# Fitting a minibinder to an Eae-like protein

How can a small protein cover a spread of oily side chains while accommodating the charged ones among them? That is the problem posed by this largely helical site on an Eae-like protein from Enterobacteriaceae. All structures and binding outcomes here are computed, and none has been measured.

Target: MKSEGLTPAQLAERNAEYVTEISRLEQERSALAAENVGLKHAMAVTLEHVSVTDAGQAGVAAMIINDALHHSETPATDAFMAEGKTEARKEGAYFVANRMLAAWKAGFIDDTAKNAADIARMILTSTEFMANAPEGDFDRSFSDGVLEDIAEQLRKGVIQ

Starting minibinder, 63 residues in three helices: MTKVEKAAIFMAKIRKRFLRLAYGESPKSKKVILSIHSDYLDFMAQSFTKEQLKELKERVIAQ

Each step changes the parent sequence, meaning the best design so far, and is compared with it. Residues belong to the binder unless marked as the target's.

## A22I, L34I and F48E

Ala22 and Leu34 both touch target Leu154, while loop residue Phe48 has no steady partner. What do these changes do to predicted affinity?

They lower it sharply, leaving no reliable complex. Branched isoleucines may fit poorly, or losing Phe48 may weaken the fold. The parent sequence stays.

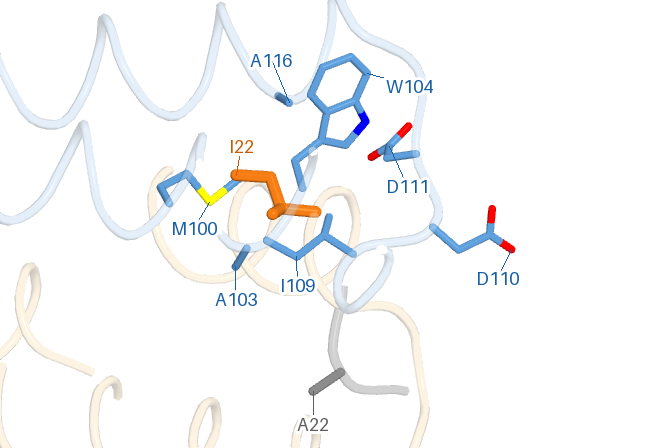
A22I is overlaid on the parent's pose near target Ala103, Trp104 and Ile109, with the old side chain gray, the new orange and target residues blue. Throughout, dashed lines are the polar contacts of just the one model drawn; the text goes by what most predictions agree on, which may be fewer bonds.

## S29I, M44L and V60F

Ser29 meets target Phe108, Met44 rests on target Ser126 and Phe129, and Val60 makes no lasting contact. How would this variant fare?

Likely far worse, with no dependable placement. Leucine may lack methionine's reach, though either other change could be responsible.

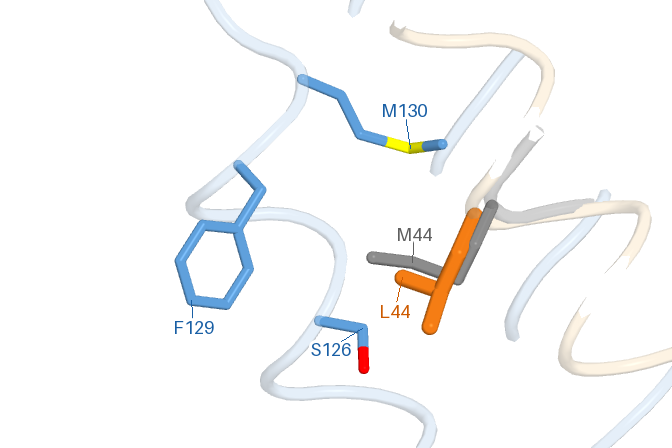
M44L is overlaid on the parent's pose beside target Ser126, Phe129 and Met130.

## R20P

Arg20, in helix 1, only grazes target Ile159. What is the net effect of proline?

A large predicted loss, with no settled binding mode. So little contact is at stake that the likelier cause is proline disrupting the helix's backbone hydrogen bonds.

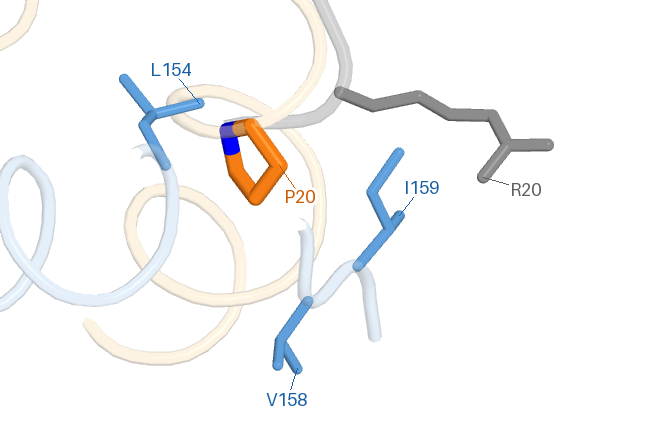
R20P is overlaid on the parent's pose near target Leu154, Val158 and Ile159.

## F10L

Phe10, in helix 1, lies against target Met122, Thr125, Ser126 and Phe129. Is leucine an upgrade?

Yes, a predicted upgrade, and it is carried forward. Leu10 keeps those partners except target Phe129. A smaller hydrophobic side chain may let the helices settle together more comfortably.

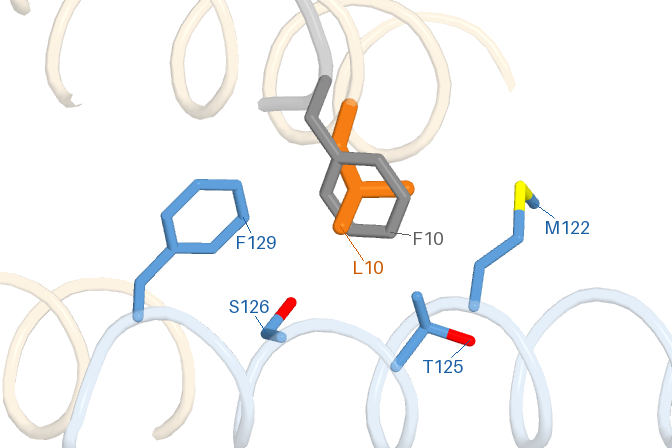
F10L is shown against target Met122, Thr125, Ser126 and Phe129.

## F43V

Phe43, in helix 2, now touches target Gly92 and Val96. What should we expect from valine?

It is expected to enhance binding, and joins the parent sequence. Val43 meets target Gly92 and Ala93. These tiny residues leave the target's backbone exposed, which may suit a compact partner.

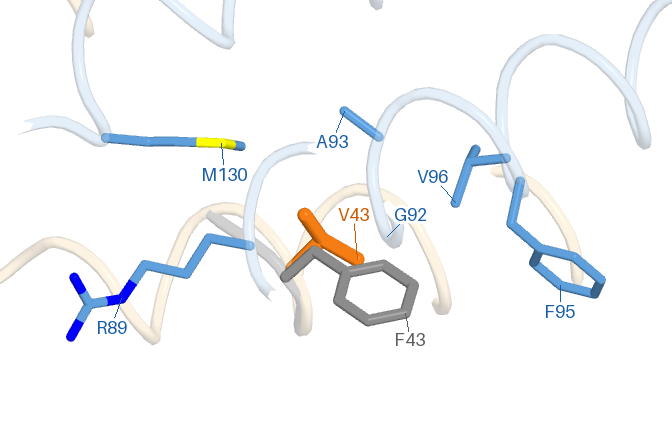
F43V is shown near target Gly92, Ala93 and Val96.

## K3R, S29K and Q63N

Lys3 touches target Phe129 and hydrogen-bonds to its backbone. Ser29 and Gln63 brush target Phe108 and Gln160, respectively. What happens to predicted affinity?

It rises, and all three changes are kept. Arg3 retains the hydrogen bond, Lys29 lies against target Phe108, and Asn63 has no regular partner. Lysine's long chain may cover the ring better, but its share of the gain is unknown.

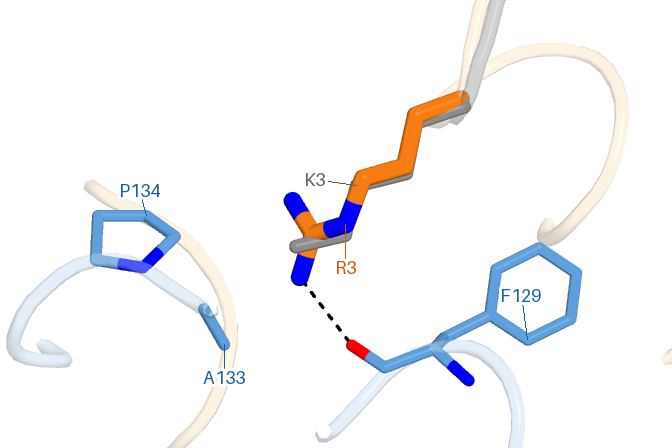
K3R is shown with target Phe129, Ala133 and Pro134.

## R3M, K6M and R20T

Arg3 bonds to the backbone of target Phe129, Lys6 leans on that residue, and Arg20 skims target Ile159 and Gln160. How would the binder fare with these replacements?

Likely far worse, without a convincing complex. Helix 1 loses three positive charges, and methionine cannot supply arginine's hydrogen bond. Either loss might matter.

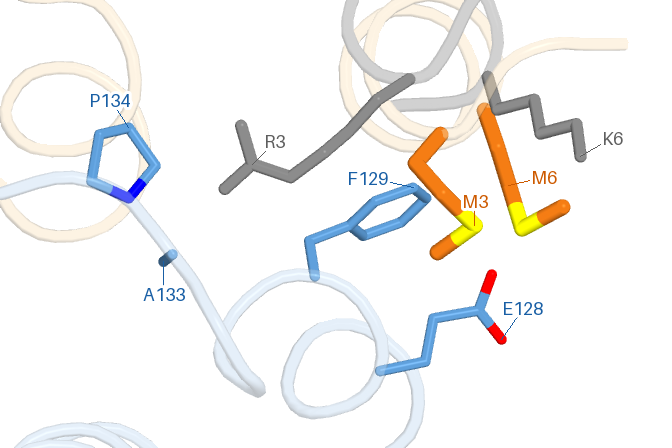
R3M and K6M are overlaid on the parent's pose near target Glu128 and Phe129.

## K6Q, E25N and I36W

Lys6 touches target Phe129, Glu25 sits near the like-charged target Asp110, and Ile36 meets target Arg99 and Met100. What is the net effect?

A predicted loss. Gln6 keeps its contact, Asn25 removes the repulsion, and Trp36 also reaches target Ala103 and Ile109. However, Ser35 loses its hydrogen bonds to target Arg99, perhaps displaced by its bulky new neighbor.

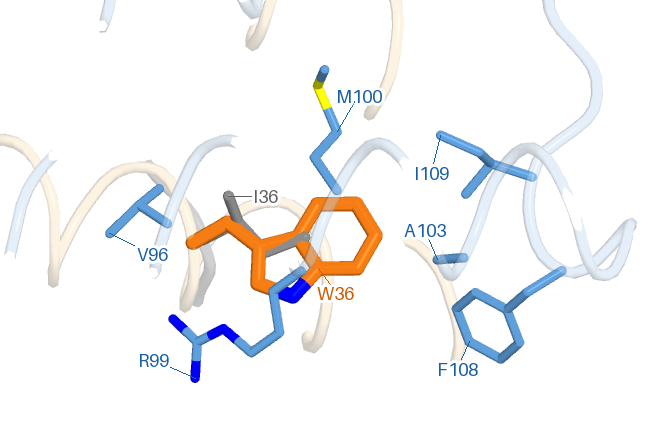
I36W is shown among target Arg99, Met100, Ala103 and Ile109.

## I61V

Ile61, in helix 3, rests against target Asp149. Is valine an upgrade?

No, more of a predicted sidegrade, so isoleucine stays. Val61 keeps the contact, suggesting that the extra carbon contributes little.

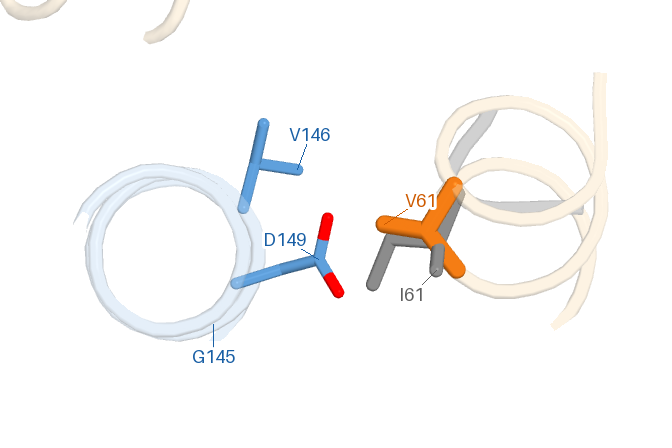
I61V is shown beside target Gly145, Val146 and Asp149.

## R15Q, S38R and K57I

Arg15 forms a salt bridge with target Asp149 and touches target Ile150. Ser38 meets target Leu147, and Lys57 meets target Phe142 and Gly145. What is the expected effect?

Binding is expected to diminish. Gln15 trades the salt bridge for a hydrogen bond, while Arg38 pairs with target Asp144 but approaches the positive target Arg140. The electrostatic costs may outweigh the gains, including Ile57's added contact with target Val146.

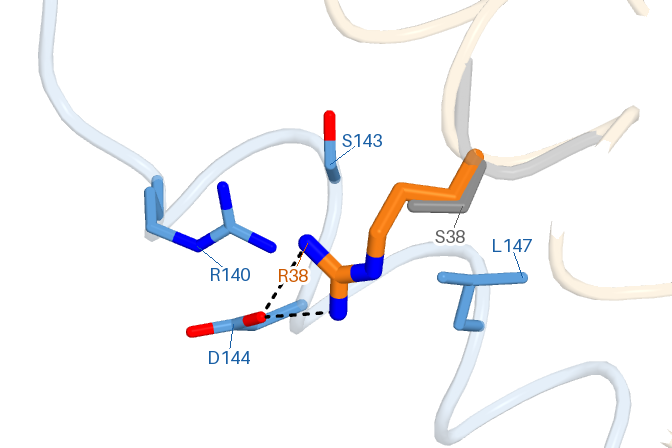
S38R is shown with target Arg140, Ser143, Asp144 and Leu147.

## R3P

Arg3 hydrogen-bonds to the backbone of target Phe129. What does proline do to predicted affinity?

It lowers it. Pro3 merely grazes that residue and cannot donate a hydrogen bond, which probably explains the loss.

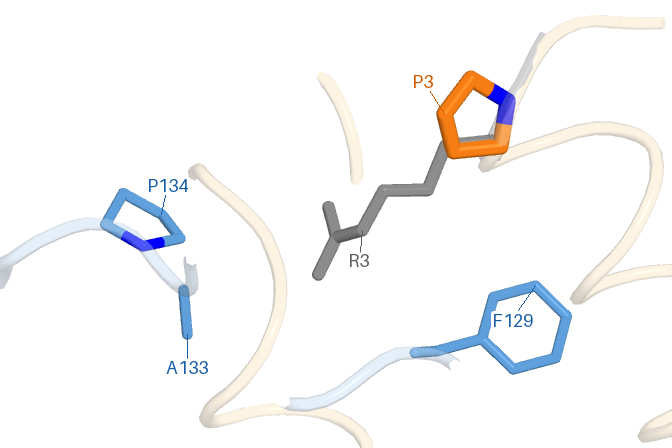
R3P is shown near target Phe129, Ala133 and Pro134.

## F18L, K30F and I61D

Phe18 nestles among target Met100, Ile119 and Ile123. Lys30 touches target Leu154, and Ile61 touches target Asp149. How would this combination fare?

Likely far worse, with no trustworthy placement. Leucine may underfill the hydrophobic patch, and Asp61 may repel target Asp149, but the effects cannot be separated.

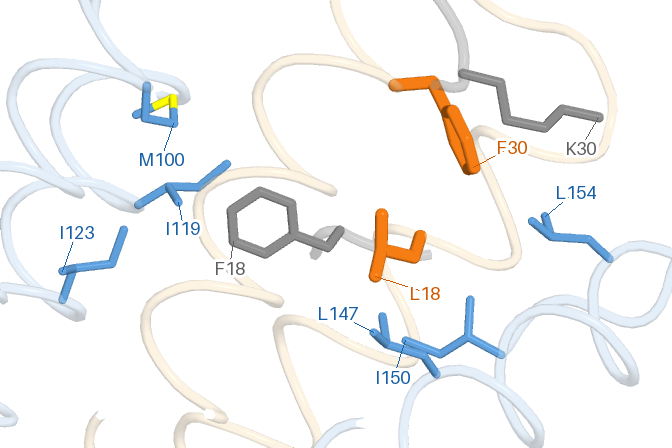
F18L and K30F are overlaid on the parent's pose near target Met100, Ile119, Ile123 and Leu154.

## K57Q

Lys57, in helix 3, lies along target Phe142 and Gly145. What is the net effect of glutamine?

Essentially none is predicted, and lysine stays. Gln57 keeps both contacts, so the charge seems dispensable.

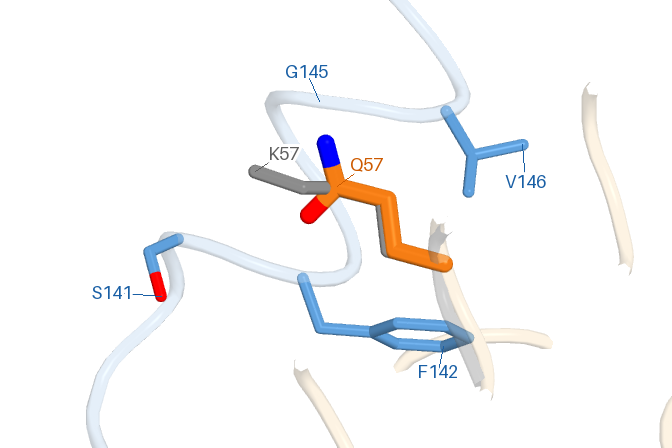
K57Q is shown beside target Phe142, Gly145 and Val146.

## R3E, R17A and F18Q

Arg3 bonds to target Phe129, Arg17 lies on target Ile119 and Met122, and Phe18 covers target Met100, Ile119 and Ile123. Is this set an upgrade?

No, a severe predicted downgrade, with no clear binding mode. Stripping cover from hydrophobic residues is a plausible cause, as is reversing the charge at position 3.

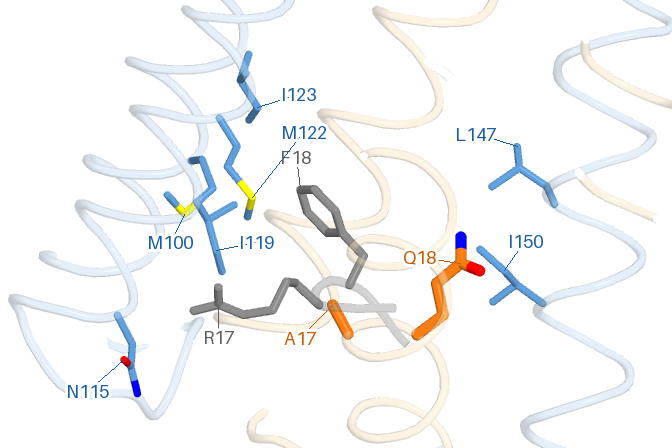
F18Q and R17A are overlaid on the parent's pose near target Met100, Ile119, Met122 and Ile123.

## V32I, L41Y and Q46L

Val32 touches target Phe108, and Leu41 sits among target Phe142, Ser143, Val146 and Leu147. Gln46 shares a backbone hydrogen bond with target Gly136. What should we expect?

Much weaker predicted binding, and no reliable complex. Tyrosine may be too large and polar for leucine's niche, although it is not tested alone.

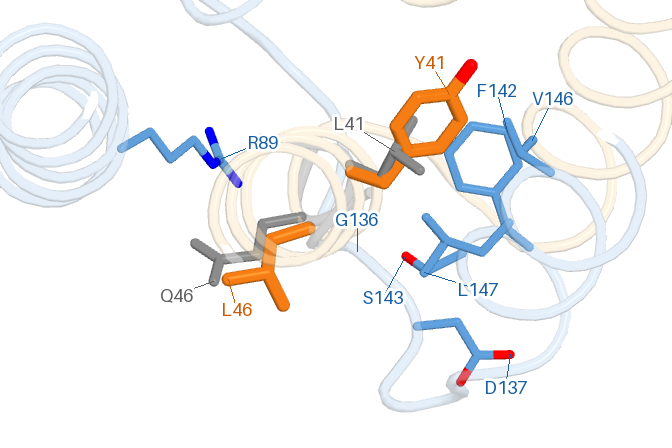
L41Y and Q46L are overlaid on the parent's pose near target Gly136, Phe142, Val146 and Leu147.

## A45V

Ala45, in helix 2, lightly touches target Gly136, Asp137 and Phe142. What does valine do to predicted affinity?

It lowers it greatly, leaving the binder's placement uncertain. Light contact need not mean spare room: valine may crowd the target, and it also favors helices less than alanine does.

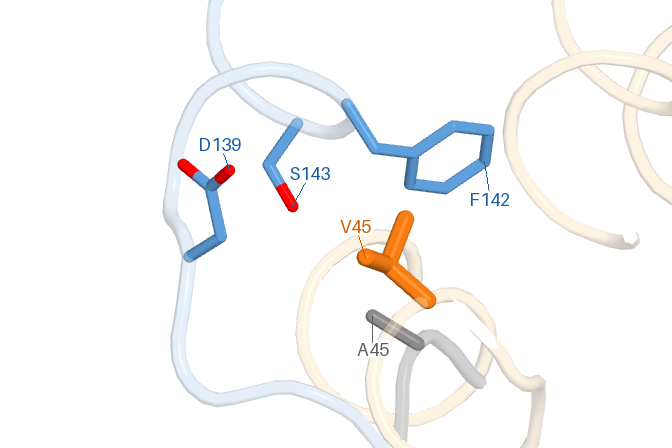
A45V is overlaid on the parent's pose beside target Asp139, Phe142 and Ser143.

## I36W

Ile36, in helix 2, meets target Arg99 and Met100. How would the binder fare with tryptophan as its only change?

Likely worse. Trp36 adds contacts with target Ala103, Phe108 and Ile109, but Phe18 loses target Met100 and Leu19 loses target Ile159. The large ring may gain its contacts at other residues' expense.

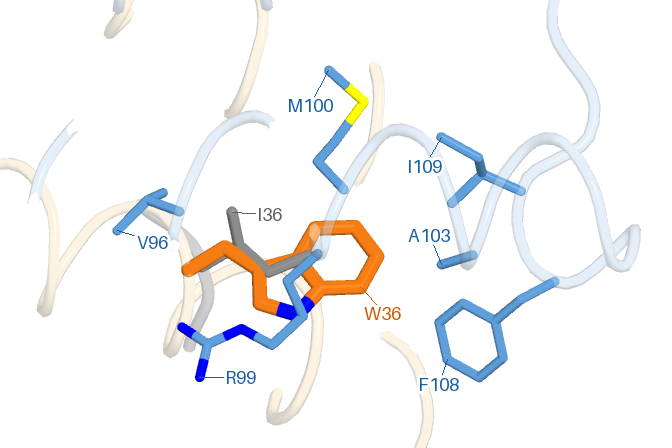
I36W is shown among target Arg99, Met100, Ala103, Phe108 and Ile109.

## L10F

Leu10 touches target Met122, Thr125 and Ser126. What is the net effect of restoring phenylalanine?

A predicted loss, so leucine stays. Phe10 regains target Phe129, and further contacts appear elsewhere. These contacts do not explain the result, but it agrees with the earlier comparison at this position.

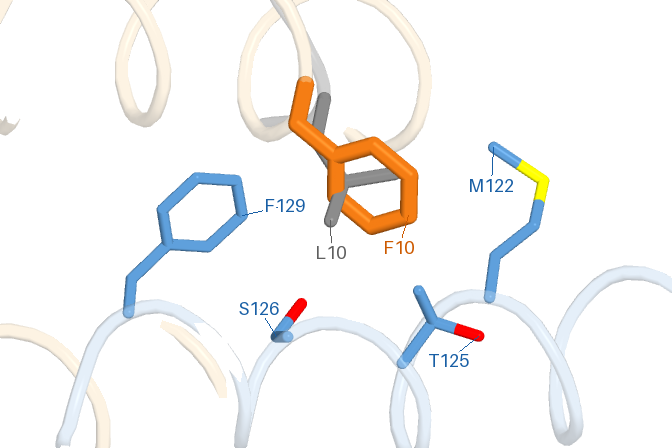
L10F is shown against target Met122, Thr125, Ser126 and Phe129.

## The resulting design

The best design carries K3R, F10L, S29K, F43V and Q63N, and is predicted to bind far better than the start.

Its sequence: MTRVEKAAILMAKIRKRFLRLAYGESPKKKKVILSIHSDYLDVMAQSFTKEQLKELKERVIAN

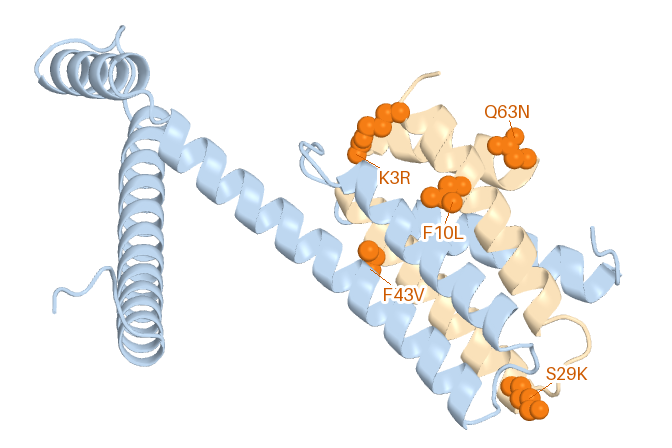
The final complex shows the target in pale blue and the binder in pale orange, with side chains that differ from the start as orange spheres.

## What does this target want?

The predictions favor hydrophobic side chains sized to their sites: leucine over phenylalanine at position 10, valine over phenylalanine at 43, isoleucine over tryptophan at 36, and alanine over valine at 45. Phe18, Leu41 and Met44 also cover hydrophobic target surface and appear worth keeping, though each is changed only alongside others.

Around this core, the favored model places Arg3 at the backbone of target Phe129 and Lys29 against target Phe108. Arg15, Asp39 and Asp42 pair with target Asp149, Arg99 and Arg140, respectively. Helix 3 tolerates glutamine at 57 or valine at 61.

The predictions disfavor proline at 3 or 20, extra bulk at 10, 36, 43 or 45 and, more tentatively, new charges beside like charges on the target. Added contacts alone are no assurance of better predicted binding.